# Fitting a helical minibinder to a YgiT-type zinc finger protein

A protein surface that mixes oily side chains with charged ones sets two problems at once. A binder has to cover the nonpolar parts without crowding them, and avoid stranding charges away from water or a partner. The site on this YgiT-type zinc finger protein from a Spirochaetales bacterium was such a surface, built mostly from helices. Nothing here was measured in a lab: structures and binding effects alike were computed predictions.

Target sequence: MDRPICSYCGKDSVSIEVKDMVLSEPYGGTATVKIKDKVCTHCGFVENDDDNDLVIQEGLTALKRTSMVKMIEALNSMGYTTAAMERALELPARTLARWKNEQSISPSAAGVALMRIIRTFPWILAVADSQFDPEVARITLLQQIEHEFRNLD

Starting binder, 83 residues: DDEELQDLIMELLFLLRALKRAPKKERKYIKKRIIEVIDESLDILEEQLEEADEDDDDDDEDKRSAIKIMIAILKIIKGFAEQ

Predicted complex (target, then binder):
């Protein structure tokens, strides 16, 4: 077996050690990826394998897609259809369907942030459906006062 | 950028939950931070909206719509925090 050269001591004594790394994402849960440490068996020097960044980024990308799907499914379970949310938010037709599908283009940071807010405070959809009428917003917030927001003084 | 916006929005959500549970004495300080976070987020979103208006991609239509809705939501929340 050919062993890589240790960048610290220069000997051909580097071995690959696989470790688990846990990734997490809001509303997406966790995922475990396998990363590699290059460990010199002569001097003990440890360095990251060159591919670790790619593995981590691919894992995070997958977890963010899982998070988006889970957020939309949770809102569906609460009774908000995908089409109704698209109409209330004035998103182009099928936007949420595209964000939910694994083959769709990844949502922008603004799209992810939007869905995190909606998932956290679903009552915002009623406000959005009114095209953000301030009086509807005030009334809706008062209805949520015990659960979602501070008292309106 | 995208990572900065996501961090700001996560902080906003934390602050909104904290405000709900805070004693009245602490609410003033939490509201002040909420306003600061929203203002920073709005600056990023408004810059991103200008960039999206210059492109003719279908993905940019979805992005532009999401940005506009986020701006509207943040302005509503800011109005409540200022009261």
């Amino acid at each position: 077996m050919d062993r890589p050269i240790c960048s610290y001591c220069g000997k051909d004594s580097v071995s690959i050690e696989v470790k688990d790394m846990v990734l997490s994402e809001p509303y997406g849960g966790t995922a475990t990826v396998k990363i590699k440490d290059k460990v010199c068996t002569h001097c003990g020097f440890v360095e990251n394998d060159d591919d670790n960044d790619l593995v981590i980024q691919e894992g995070l990308t997958a977890l963010k897609r899982t998070s988006m799907v889970k957020m939309i499914e949770a809102l569906n379970s609460m009774g908000y259809t995908t089409a109704a949310m698209e109409r209330a938010l004035e998103l182009p037709a099928r936007t949420l369907a595209r964000w939910k599908n694994e083959q769709s283009i990844s949502p922008s940071a603004a799209g992810v942030a939007l869905m995190r807010i909606i998932r956290t405070f679903p009552w915002i959809l009623a406000v959005a459906d009114s095209q953000f009428d301030p009086e509807v917003a005030r009334i809706t917030l008062l209805q949520q006062i015990e659960h979602e927001f501070r008292n309106l003084d | 950028d995208d990572e900065e916006l996501q961090d700001l929005i996560m902080e906003l959500l934390f602050l909104l939950r904290a405000l709900k549970r805070a004693p009245k004495k602490e609410r003033k300080y939490i509201k002040k931070r909420i306003i600061e976070v929203i203002d920073e987020s709005l600056d990023i979103l408004e810059e991103q909206l200008e960039e999206a208006d210059e492109d003719d991609d279908d993905d940019d239509e979805d992005k532009r719509s999401a940005i506009k809705i986020m701006i509207a939501i943040l302005k509503i929340i800011k109005g409540f925090a200022e009261q």

Each candidate was made from the incumbent, the best design up to that point, and compared with it. Mutations always refer to the binder.

## The binder's first and third helices

The model could not place the starting binder on the target with confidence, so none of its residues had dependable contacts. The first candidate, R17→S, shortened a positive side chain in helix 1. Predicted affinity stayed about level. The placement was still uncertain, and the starting design remained the incumbent.

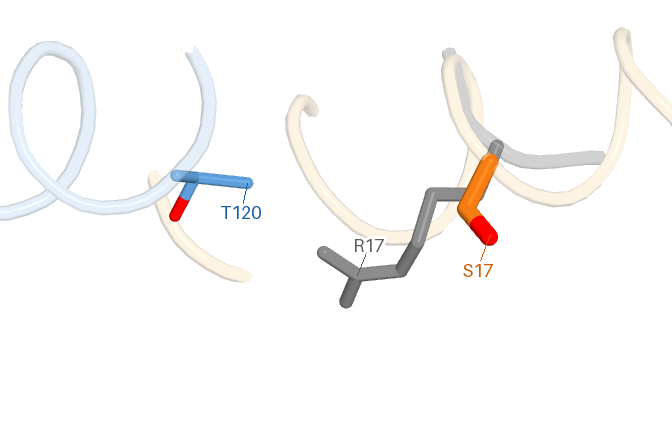
R17→S near target T120, with the old side chain in gray, the new one in orange and target residues in blue. Here and below, any dashes link polar atoms that lie close in one sampled model; some don't hold up in repeat predictions, and the text doesn't count them.

Q6→K/F80→L added a positive charge to helix 1 and removed an aromatic ring from helix 3. The calculation disfavored the pair. With no reliable binding geometry before or after, the contacts offered no explanation.

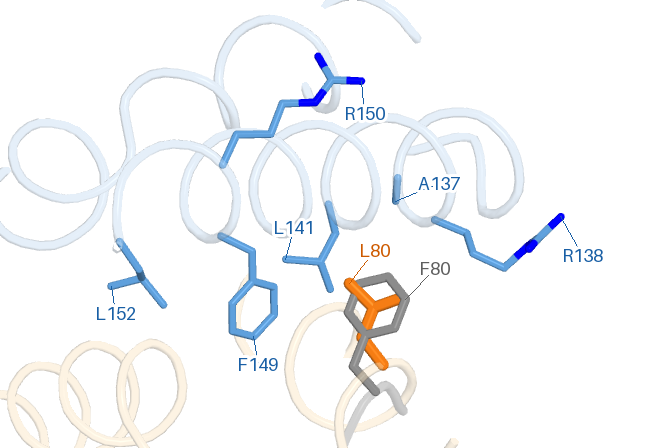
F80→L with target A137, R138, L141 and F149.

Next, L19→S/A66→F made a helix 1 position small and polar and a helix 3 position bulky. This candidate was less likely to bind, by the model. It too lacked a settled position on the target, and neither mutation could be singled out.

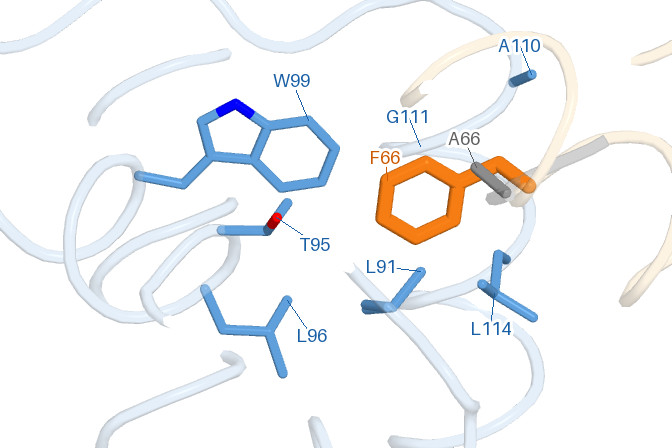
A66→F among target L91, T95, W99, A110 and L114.

E61→I/I69→W traded an acid for a hydrophobic residue and introduced a large indole, both in helix 3. Predicted affinity fell, again without a trustworthy complex to show why.

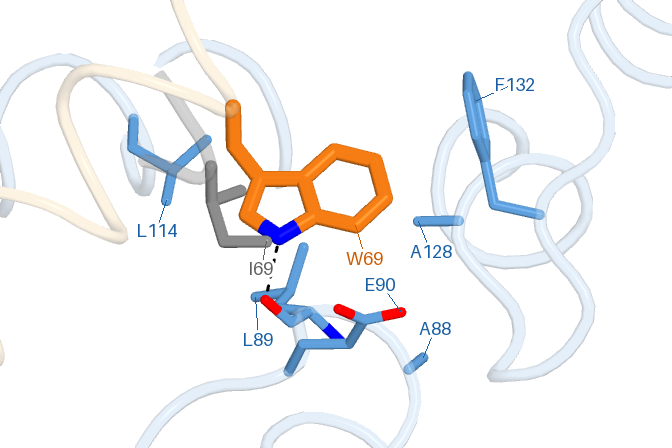
I69→W with target L89, L114, A128 and F132.

D59→T removed a charge from the acidic stretch at the start of helix 3. It made little difference to the calculation, and the binder's placement stayed unresolved.

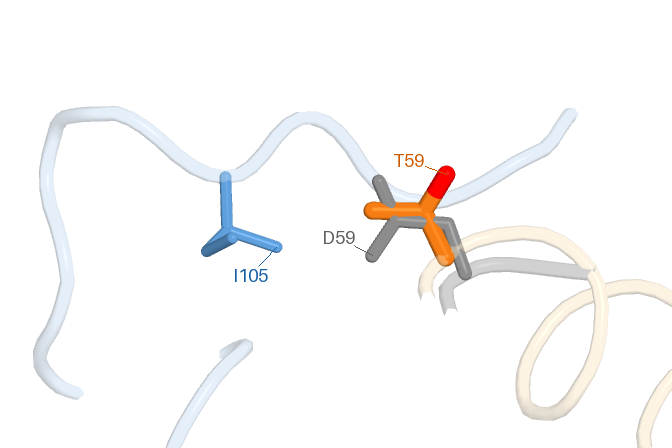
D59→T near target I105.

D62→E/I77→F lengthened an acid early in helix 3 and put a ring near the far end. Predicted affinity rose sharply, and this candidate became the incumbent, now with a confident place on the target. Binder E62 formed a salt bridge with target R98 and lay against target P92 and T95, while binder F77 packed against target F121, I124 and I145. Extra reach at one end and extra nonpolar surface at the other may have anchored the helix, though the paired mutations had to share the credit.

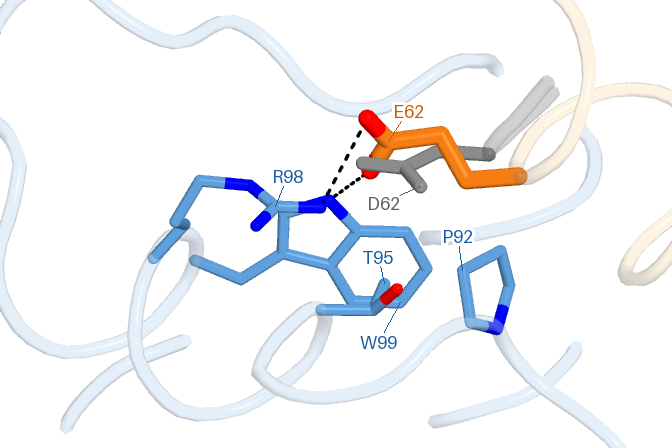
D62→E with target P92, T95, R98 and W99.

## The nonpolar center and its borders

M70→Y replaced a methionine that rested on target A110, A113, L114 and I117. The candidate was far less likely to bind, by the model, which could no longer position it reliably. Methionine can bend to fit a closely packed nonpolar surface. A rigid ring tipped with a hydroxyl probably could not fit the same space.

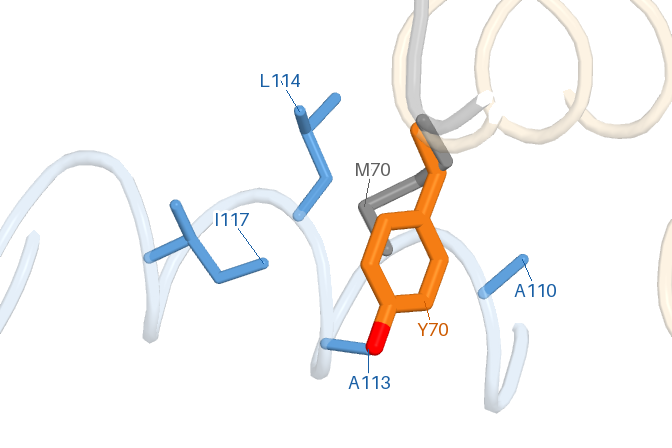
M70→Y with target A110, A113, L114 and I117.

Q6→E charged a helix 1 glutamine that only grazed target K64, A109, V112 and R116. The calculation favored it, and it was carried forward. Binder E6 made salt bridges with target K64 and R116 and packed against target A109, although binder M70 lost its contact with target A110. Glutamate is nearly the same shape as glutamine, so the gain likely came from turning a loose approach into charge pairing.

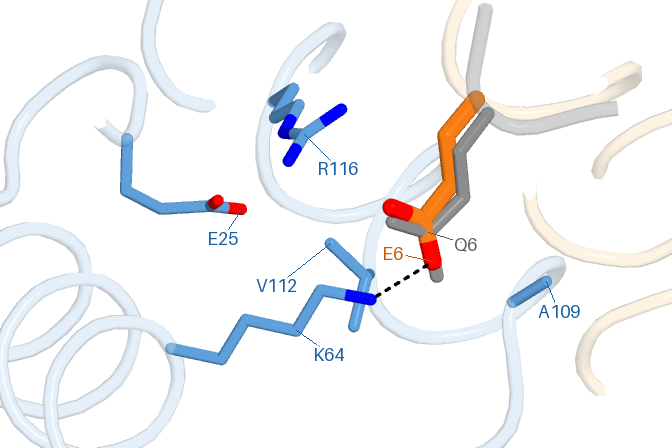
Q6→E with target K64, A109, V112 and R116.

A72→L enlarged a residue that touched target F132. Predicted affinity hardly moved, and alanine was kept. The leucine met only the same phenylalanine, suggesting that its added carbons found little more to cover.

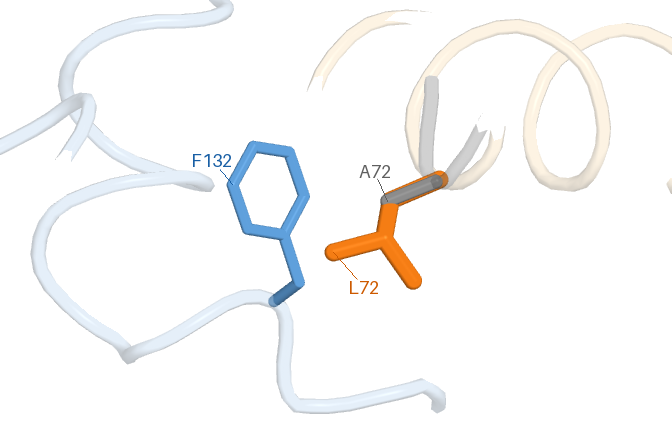
A72→L beside target F132.

In A66→R/F80→Y, the old alanine sat against target A110 and the old phenylalanine against target L142 and I145. The pair was strongly disfavored by the calculation, and the binder's placement became uncertain again. Arginine may have been too large for the alanine's space, or the tyrosine hydroxyl may have been unwelcome among nonpolar neighbors. This candidate could not separate those possibilities.

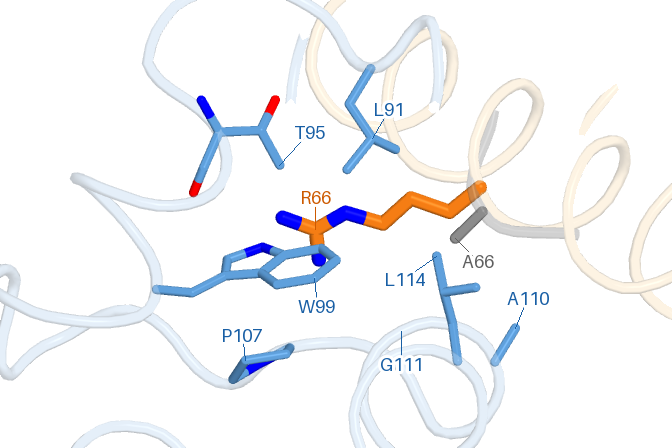
A66→R, overlaid on the earlier design's pose, with target L91, T95, W99, A110 and L114.

## Polar residues around the rim

E62→V altered a glutamate that, in the incumbent, packed against target P92 and T95, paired with target R98 and hydrogen-bonded to target W99. Predicted affinity dropped. Valine kept only the contact with target P92, presumably because it had neither the length nor the polar tip to engage the others.

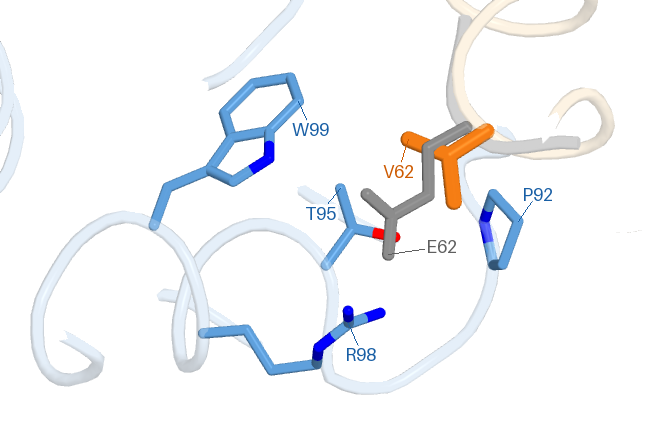
E62→V with target P92, T95, R98 and W99.

R21→Q neutralized a helix 1 arginine with no consistent target partner. The candidate was about as likely to bind as the incumbent, by the model, and was not retained. Glutamine found no partner either. Elsewhere, binder I76 gained a contact with target L141 and binder R17 lost its hydrogen bond to target Y27, with no evident net effect.

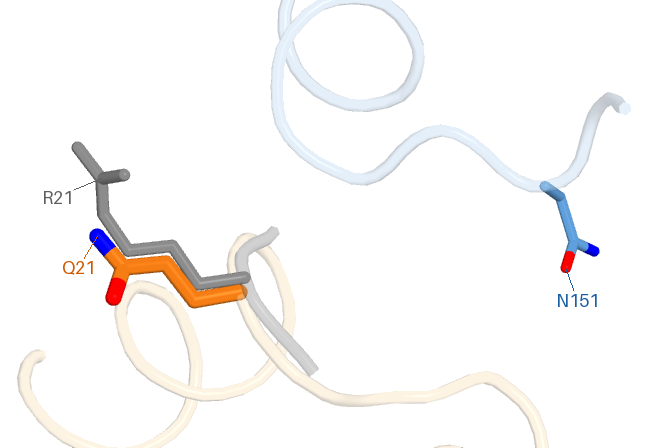
R21→Q near target N151.

E62→Q swapped the acid that engaged target P92, T95, R98 and W99 for an amide of similar size. The calculation disfavored the swap. Glutamine still packed against target P92 and T95, but the salt bridge and hydrogen bond were gone. Taken with the valine result, this suggested that filling the space was not enough and that the carboxylate itself mattered.

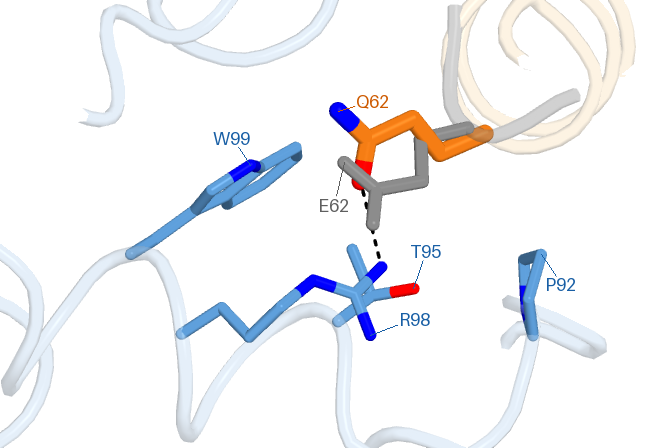
E62→Q with target P92, T95, R98 and W99.

R21→M/A66→E changed both the unpartnered arginine and the alanine lying against target A110. Predicted affinity fell steeply. Binder M21 had no steady contact, while binder E66 packed against target W99 and G111 and hydrogen-bonded to target S108. Meanwhile, binder L13 lost its contact with target I117, and binder K63 its contact with target S108.

Position 66 was the likelier culprit, since position 21 had tolerated glutamine: a larger, charged residue may have nudged the binder out of register. Still, A66 was never mutated alone. The new contacts it gained as glutamate were no guarantee of a better prediction.

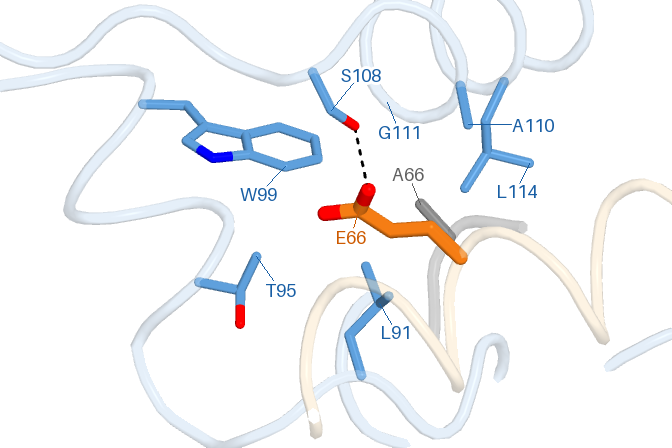
A66→E with target T95, W99, S108, A110 and G111.

D2→S/K63→Y replaced an aspartate touching target A109 and a lysine touching target S108. The model judged this candidate much less likely to bind. Binder S2 only brushed target A109, and binder Y63 still met target S108. Such small contact changes did not account for so large a loss.

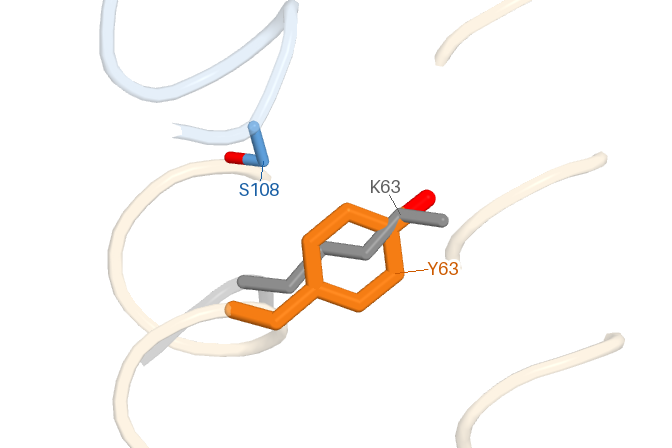
K63→Y beside target S108.

## The aromatic patch and the helix 1 face

I76→F put a ring in place of an isoleucine that contacted target F132 and A137. Predicted affinity rose, making this the new incumbent. Binder F76 kept those partners and also reached target W123, I124 and V127, although binder F80 lost its contact with target I145. The broader side chain appeared to fill a hydrophobic hollow that isoleucine had only partly occupied.

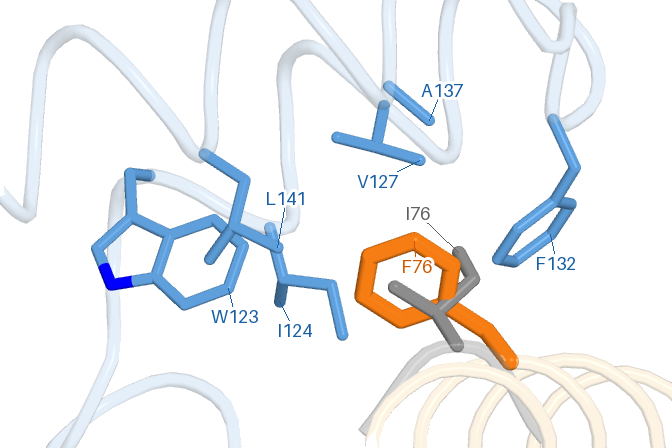
I76→F with target W123, I124, V127, F132 and A137.

E6→M/E61→Q removed two acids. Binder E6 had paired with target K64 and R116 and touched target A109, and binder E61 had rested on target P92. The calculation had no clear preference, so both glutamates stayed. Binder M6 packed against target A109, V112 and A113, binder Q61 still met target P92, and binder L5 lost its contact with target A110. Nonpolar packing may have made up for the missing salt bridges, though the second mutation left that uncertain.

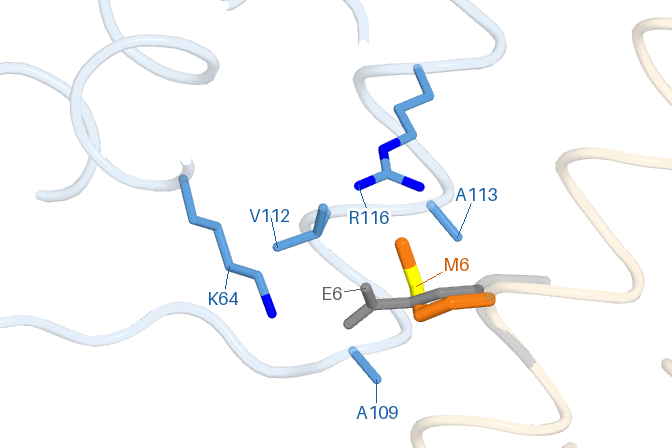
E6→M with target K64, A109, V112, A113 and R116.

L13→I moved the branch point of a side chain lying against target R116, I117, T120 and F121. Predicted affinity was essentially unchanged, and leucine was retained. Isoleucine met the same residues, and binder F77 picked up a contact with target W123. Either isomer seemed able to cover this surface.

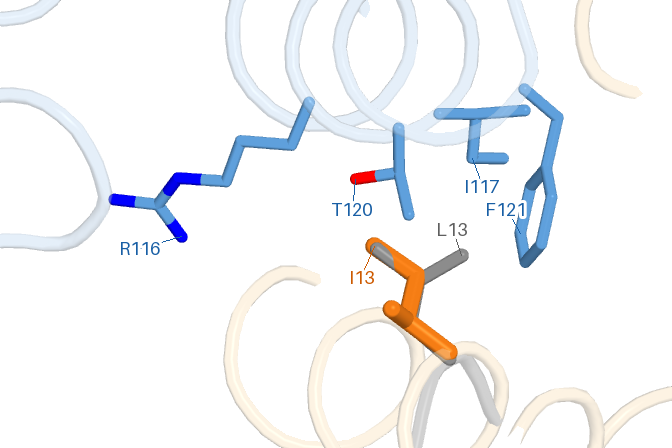
L13→I with target R116, I117, T120 and F121.

## The complete interface

The best design overall carried Q6→E/D62→E/I76→F/I77→F. It had a confidently modelled interface and was far more likely to bind than the starting design, by the model.

Final binder: DDEELEDLIMELLFLLRALKRAPKKERKYIKKRIIEVIDESLDILEEQLEEADEDDDDDDEEKRSAIKIMIAILKFFKGFAEQ

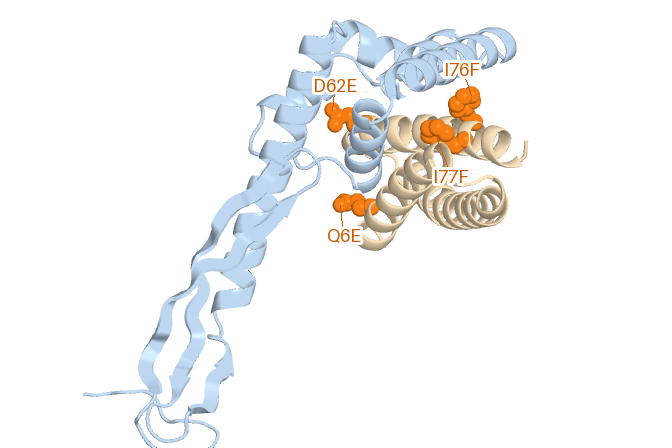
The final complex, with the target in pale blue, the binder in pale orange and side chains that differ from the start as orange spheres.

The predictions favored a nonpolar stripe along binder helix 3. I69, M70 and I73 together covered target L89, A110, A113, L114, I117, I124 and F132, with flexible methionine much preferred to tyrosine at position 70. Farther along, phenylalanine suited position 76, against target W123, I124, V127 and F132. F77, which arrived together with E62, lay against target I117, F121 and I124. Binder helix 1 extended this surface through I9, L13 and L16, and position 13 accepted leucine or isoleucine.

At the rim, the calculation favored glutamate at binder position 62, facing target R98 and W99, over valine or glutamine. Position 6 did better with glutamate than glutamine beside target K64 and R116, with methionine a possible alternative. Binder R17 and K20 added polar links to target Y27 and E148, while positions 21 and 72 tolerated some change.

The changes to avoid, on these predictions, were tyrosine at binder position 70, loss of the acid at 62, and D2→S together with K63→Y. Keeping a small alanine at 66 and phenylalanine at 80 also looked safest, though that advice rested entirely on paired mutations.